# Designing a nanobody against a Streptomyces MoaD/ThiS family protein

The target is a MoaD/ThiS family protein from Streptomyces: MPTLTLPAAFAPLTGGETKLSMDGADTVKNLLDRLFMDHPTLTPRLLCRGRIASWINIYIGEANIRDLAGTATPLADDDQVLVLNAIAGG

The starting nanobody, numbered sequentially along its chain: QVQLVESGGGLVQPGGSLRLSCVASGFISDYDAMNWFRQAPGKEREFVAGVMIKKDITYYADSVKGRFTVSRDDAKNTVYLQMNSLKPEDTGVYYCKRTNRRTGDSLWGQGTQVTVSS

Here is the predicted structure of the unmutated complex.
Amino acid sequence: MPTLTLPAAFAPLTGGETKLSMDGADTVKNLLDRLFMDHPTLTPRLLCRGRIASWINIYIGEANIRDLAGTATPLADDDQVLVLNAIAGG
Amino acid sequence: QVQLVESGGGLVQPGGSLRLSCVASGFISDYDAMNWFRQAPGKEREFVAGVMIKKDITYYADSVKGRFTVSRDDAKNTVYLQMNSLKPEDTGVYYCKRTNRRTGDSLWGQGTQVTVSS
């Protein structure tokens, strides 16, 4: 089962939990869709106009999904997905 | 040093087929994903299709599902993109990209031109 770690700042939006197990998620898109279904207030924090916001980076291991297939990236059962809220200058 | 070399591009009529090859000169790890991207003139490079090596799972952009197929030949250290039912919208330079899912290291090939035109 993939795991998802959110920034600590998002804890109030999830009732305090920032490390989540995402049973049945087989892609990053599926994982995010499940997350938004369970916690709809996260949607504007992670998405901008339906796309991953430019200030959000999502990693599998040390690989940014922008270097993979974006939200179409498949997940293995032991993947650890990390969401970081970063305002990078480039 | 590892290099990726794409080949198999060309000019084809709409409805035709092409098979692209991406030959890796070095070791492809179970932690690697091998992805195909394409870039039309004046547009950003976009994901097309790929394979996650460890699970041999293939995946596709919606615009190519049902028409394109990714496959591998491990003896030749090669990943293929079979492109059927080609449309003019498929025109562009096709790139192979290897990304290590554990370390984040990535590498692009130099690209191969695909042109779909009457």

All structures and binding effects here are model predictions, and experiments might show something different.

1. R101Y, in the binder's CDR3, reduces predicted binding relative to the starting design. The arginine packs against target L68, hydrogen-bonds to the P74 backbone and forms a salt bridge with D79. Tyrosine makes only a backbone hydrogen bond to target E62. Binder K55 picks up D79, but K54, K97 and R102 lose polar contacts, so the cost seems to spread beyond the replaced residue.

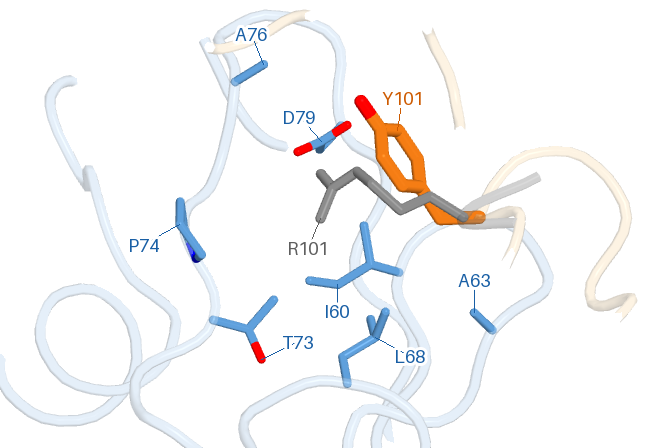
R101Y near target I60, L68, P74 and D79, with the old side chain gray, the new one orange and target residues blue. These views use one predicted model apiece and draw its polar contacts as dashes; the text goes by what most predictions agree on, which may be fewer bonds.

2. With K54N in CDR2, predicted affinity decreases. The lysine forms a salt bridge with target D78, whereas the shorter, neutral asparagine finds no lasting partner. The lost charge pairing is the likely cause, and the starting design remains the best design so far.

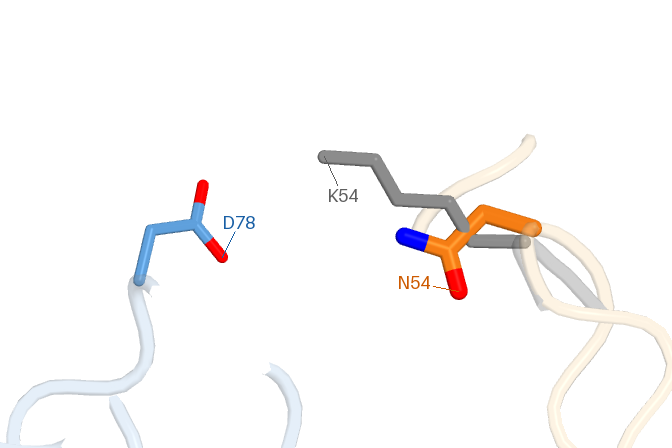
K54N beside target D78.

3. The CDR3 mutant G104P is a much poorer predicted binder. Glycine only grazes target E62 and A63, yet with proline the binder cannot be placed confidently. Glycine permits backbone angles that proline forbids, so this position may matter mainly for the shape of the loop.

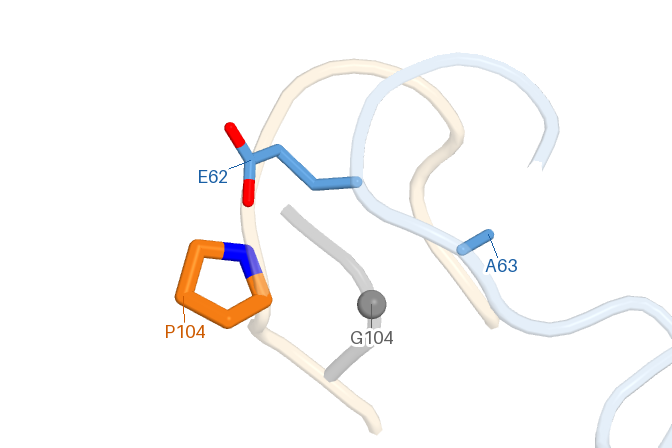
G104P with target E62 and A63.

4. M52R, in CDR2, improves predicted binding and becomes the best design so far. Methionine simply packs against target P74. Arginine keeps that packing, hydrogen-bonds to the P74 backbone and forms a salt bridge with D79, which plausibly explains the gain. Nearby, binder K54 gives up target D78, while binder R101 leaves L68 and P74 and gains a backbone hydrogen bond with E62.

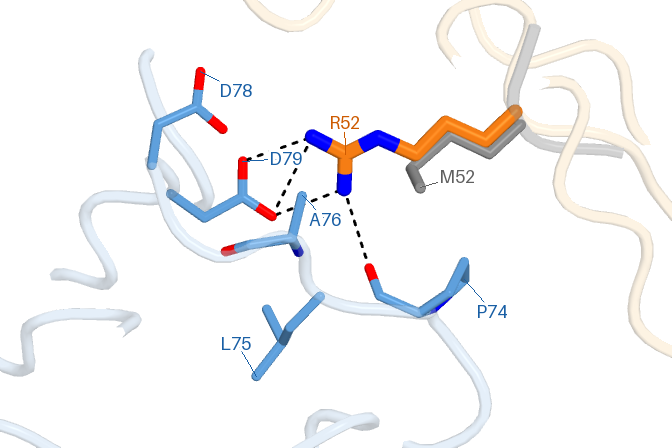
M52R alongside target P74, D78 and D79.

5. Combining R52G with S106N in CDR3 has a strongly negative predicted effect. Glycine has no side chain to hold target P74 or D79. N106 packs against and hydrogen-bonds to target D67, which serine hardly reached, while binder T99 stops packing there. Losing the arginine probably outweighs the new contact, though the replacements are not separated.

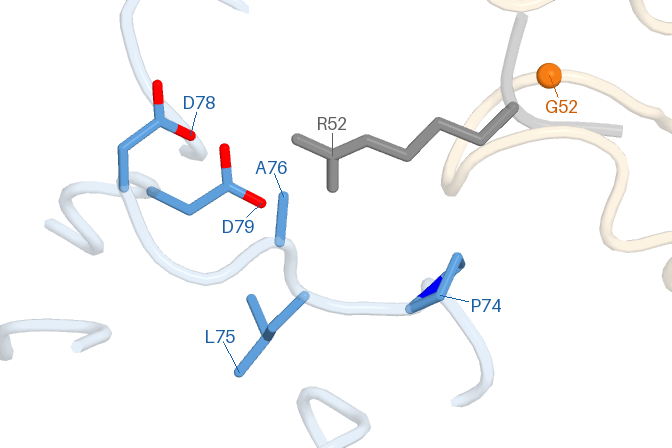
R52G facing target P74, D78 and D79.

6. T99V, in CDR3, comes out far behind in the prediction. Valine is about the size of threonine and still packs against target D67 and L68, but it lacks a hydroxyl, and the hydrogen bond to the D67 backbone disappears. Binder R52 also stops packing on target P74. New contacts from binder K54 to D78 and R101 to I60 apparently fail to compensate in this design.

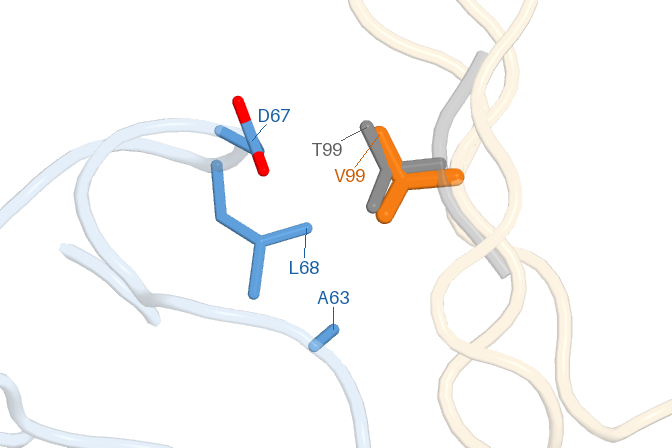
T99V with target A63, D67 and L68.

7. Predicted binding is reduced by R52D together with T103M in CDR3. Aspartate loses the arginine's bonds, only brushes target P74 and brings a negative charge toward D79. Position 103 stays marginal to target E62 with either side chain. Binder K55 gains packing on target L75 and A76, and R101 regains the P74 backbone, but the charge reversal is the likelier influence on the result.

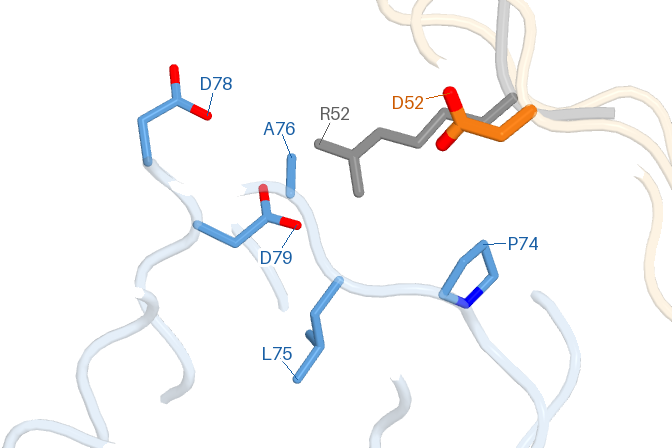
R52D near target P74, A76 and D79.

8. The double CDR3 mutant N100I and G104L sharply decreases predicted affinity. N100 has only fleeting contact with target A63, as G104 does with E62 and A63, and the mutant has no reliable placement. Hydrophobic bulk may distort or crowd the loop. This fits the proline result at 104, although either replacement could be responsible.

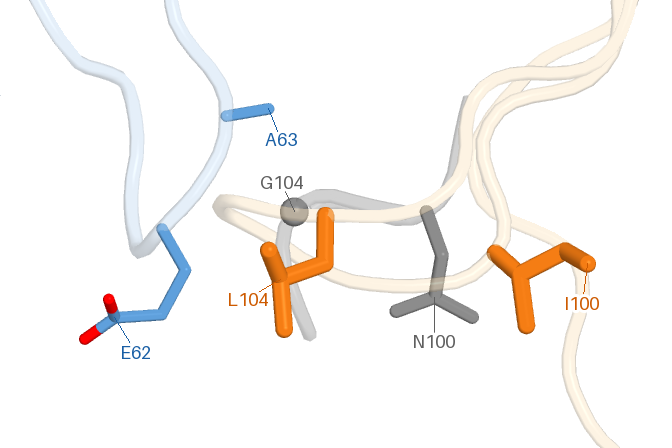
G104L and N100I, laid onto the earlier design's pose, with target E62 and A63.

9. R52K gives a far poorer predicted binder. Lysine keeps the salt bridge with target D79 but loses both the packing and the backbone hydrogen bond at P74, while binder R101 takes up bonds to P74 and D79. Positive charge alone is evidently insufficient. Arginine's flat guanidinium group, with its extra hydrogen-bond donors, may fit this spot better than lysine's amine.

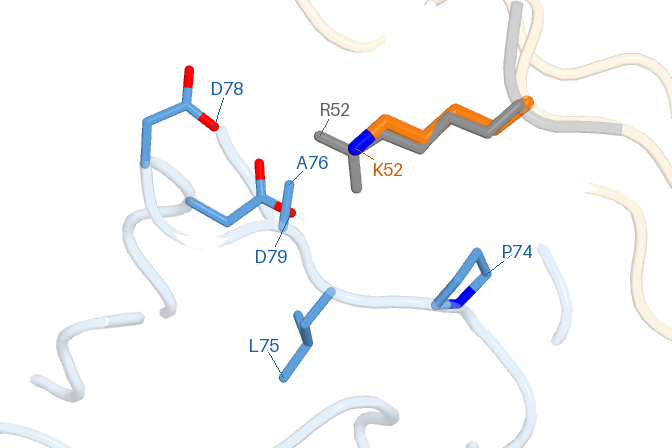
The R52K replacement with target P74 and D79.

10. R101Y paired with R102G in CDR3 comes out ahead in the prediction and is now the best design so far. Y101 keeps the backbone hydrogen bond to target E62 and adds packing against the hydrophobic I60 and L68. Position 102 scarcely meets E62 before or after, and binder R52 lets go of P74 while holding D79. Why does tyrosine fare differently than in mutant 1? R52 now serves D79, and G102 may let the loop seat the ring, but neither explanation is isolated.

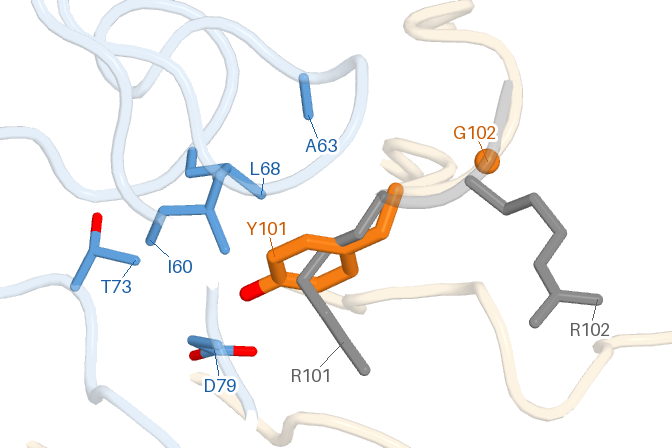
R101Y and R102G near target I60, A63 and L68.

11. For A33S, in CDR1, the predicted effect is negative. Both alanine and serine lie just at the edge of target L68, so the contacts do not explain the drop. The design from mutant 10 is kept.

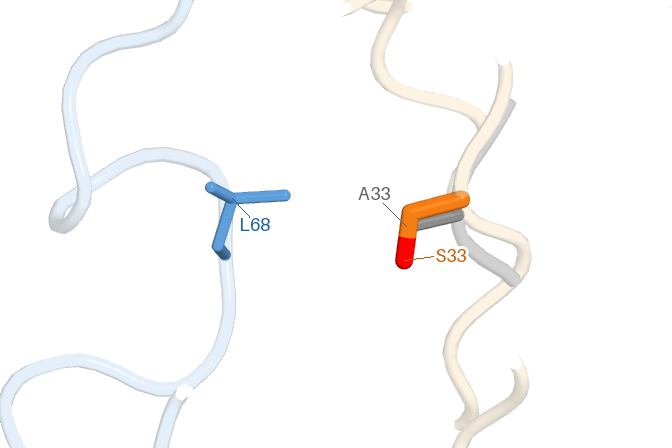
A33S beside target L68.

12. D56N, in CDR2, leaves predicted binding essentially unchanged and is not carried forward. Neither residue makes steady contact with the target. Removing a negative charge might seem useful against an acidic surface, but this one is probably too far away to matter.

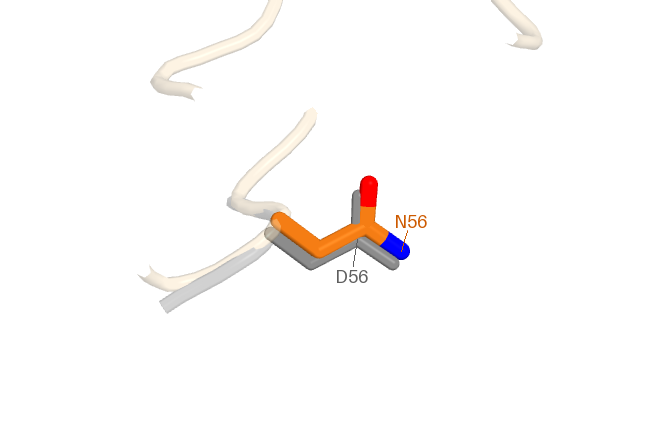
D56N, with no target residue close enough to draw.

13. Predicted affinity decreases with I57F and Y59W, both in CDR2. The old and new residues all pack against target P74, but tryptophan loses the tyrosine's contact with A69. The larger rings gain no new partners, which suggests that the original pair already fits this surface well.

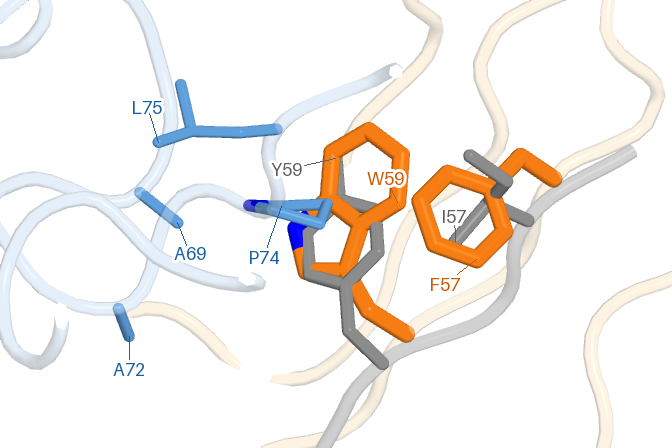
Y59W and I57F with target A69, A72 and P74.

14. A mutant carrying R52Y and, in CDR3, K97R falls behind in the prediction. Y52 packs against target P74 and A76 but exchanges the D79 salt bridge for a hydrogen bond. R97 preserves the lysine's packing and salt bridge with target D67. Binder I57 loses P74, and K54 regains D78. Since the contacts at 97 are unchanged, position 52 is the more likely source of the loss.

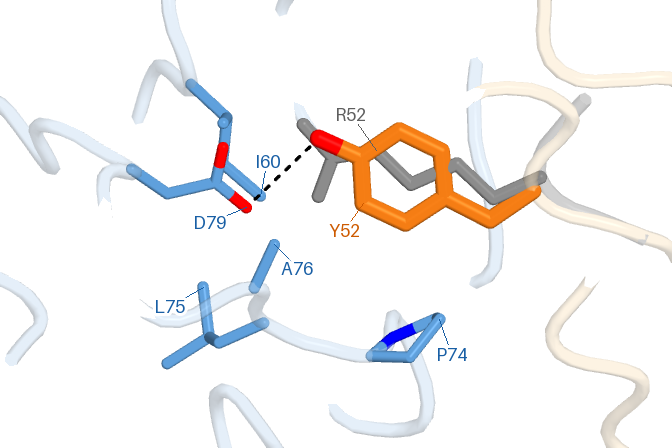
R52Y near target P74, A76 and D79.

15. With R52N and T99N, predicted binding is greatly reduced, and no dependable complex emerges. Asparagine cannot reproduce the salt bridge from binder R52 to target D79. It also lacks the branched shape of T99, which packs on target D67 and L68 and bonds to the D67 backbone. Disturbing both anchors together may be too much.

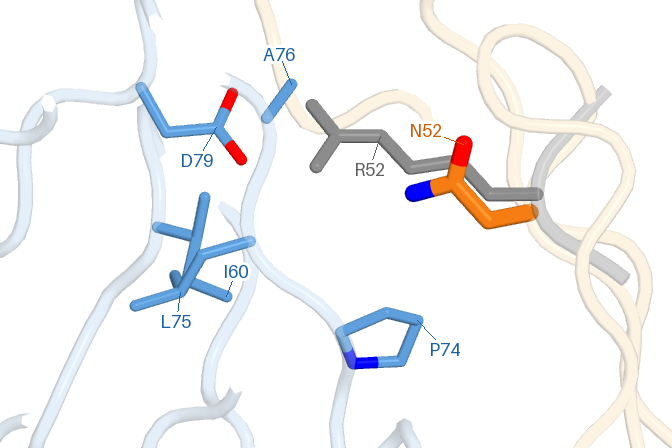
R52N with target P74 and D79.

16. N35D in CDR1 together with Y101G has a large negative predicted effect, leaving the binder's position uncertain. Glycine removes the ring that covers target I60 and L68. Aspartate introduces charge where N35 lightly touches the nonpolar L68 and A69. Either could plausibly undermine this hydrophobic patch.

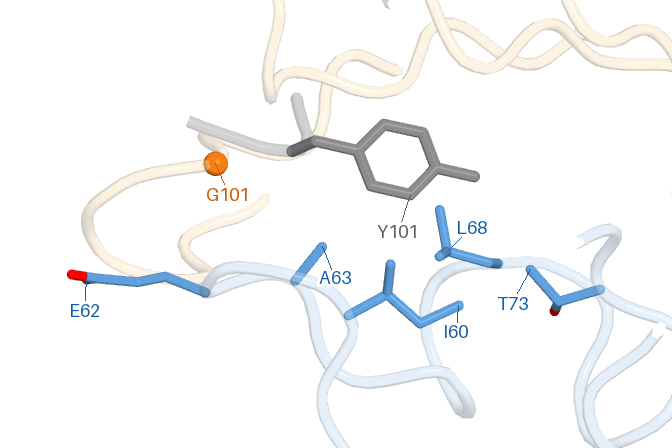
Y101G with target I60, E62 and L68.

17. When A33S and T99V are combined, predicted affinity is about unchanged, and neither is kept. S33 remains peripheral to target L68. V99 packs on L68 but loses its hydrogen bond and packing at D67, and binder K97 also stops packing there. Meanwhile, binder K54 gains a salt bridge with target D78 and Y101 packs against A63, perhaps offsetting the losses. Each replacement was unfavorable alone, T99V in an earlier design, so their effects appear to depend on context.

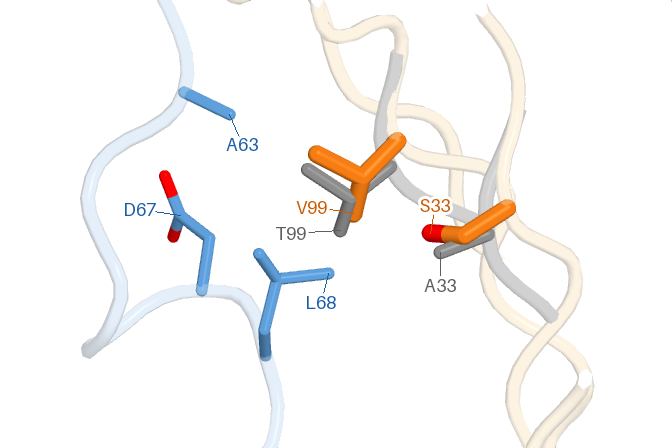
T99V and A33S with target A63, D67 and L68.

18. The CDR3 replacement D105E makes no appreciable difference to predicted binding. Neither acidic side chain engages the target consistently, so the extra length has nothing obvious to offer. The best design so far keeps D105.

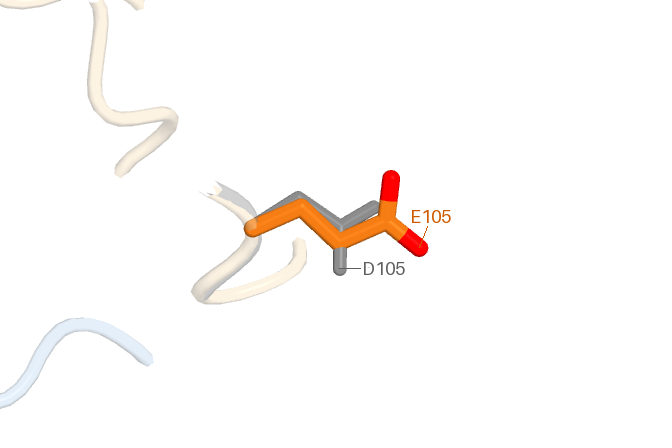
D105E, with no target residue within drawing range.

19. K97Y strongly decreases predicted affinity. Tyrosine still packs against target D67 but cannot form the lysine's salt bridge, and binder T99 loses its own hold on D67. Binder R52 recovers its contacts with target P74 and Y101 reaches A63, yet these do not rescue the mutant. Pairing the charge of D67 appears to be central to the interface.

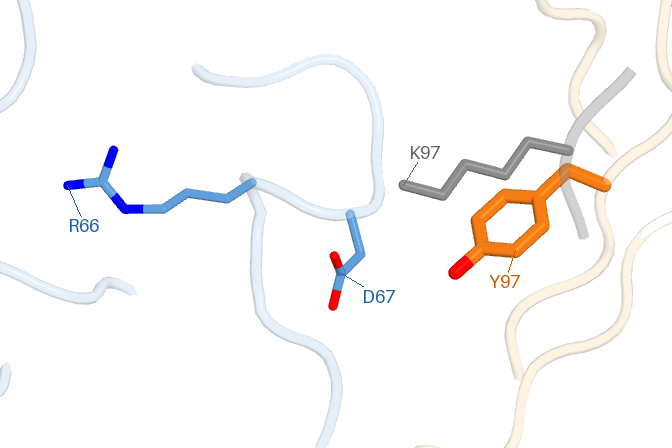
K97Y beside target R66 and D67.

The best design overall is mutant 10, which carries M52R, R101Y and R102G. It is a far better predicted binder than the start, and its interface is modelled with moderate confidence.

Its sequence is: QVQLVESGGGLVQPGGSLRLSCVASGFISDYDAMNWFRQAPGKEREFVAGVRIKKDITYYADSVKGRFTVSRDDAKNTVYLQMNSLKPEDTGVYYCKRTNYGTGDSLWGQGTQVTVSS

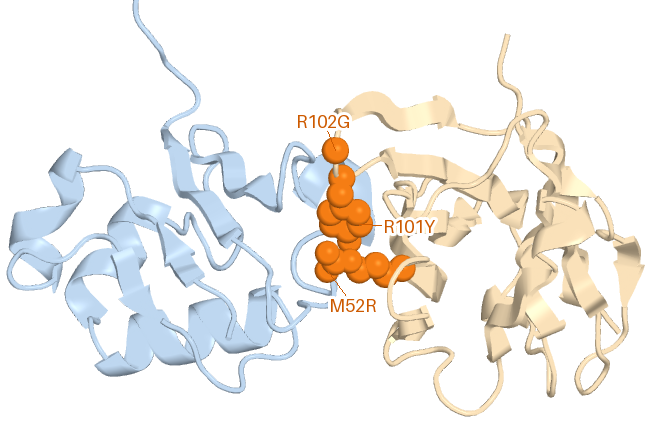
The final complex, with the target pale blue, the binder pale orange and side chains that differ from the start as orange spheres.

For this target, the predictions favor positive side chains at two acidic sites, with close packing between them. Target D67, in a helix, pairs with binder K97, supported by T99, whose hydrogen bond to the D67 backbone seems to matter more in some contexts than others. Target D79, in a loop, is best served by arginine at binder position 52, where every alternative tried, even lysine, belongs to a poorer predicted binder.

Among the nonpolar contacts, target I60 and L68 accept binder Y101, whose backbone also bonds to E62, although this tyrosine is favored only in the company of R52 and G102. Binder I57 and Y59 cover target P74, Y59 and framework F47 cover A69, and F47 also reaches A72.

The predictions argue against removing the positive charge at binder position 97, enlarging 57 and 59 together, or putting a rigid or bulky residue at 104. They also favor keeping A33 and K54, while conservative replacements at 56 and 105 make little difference.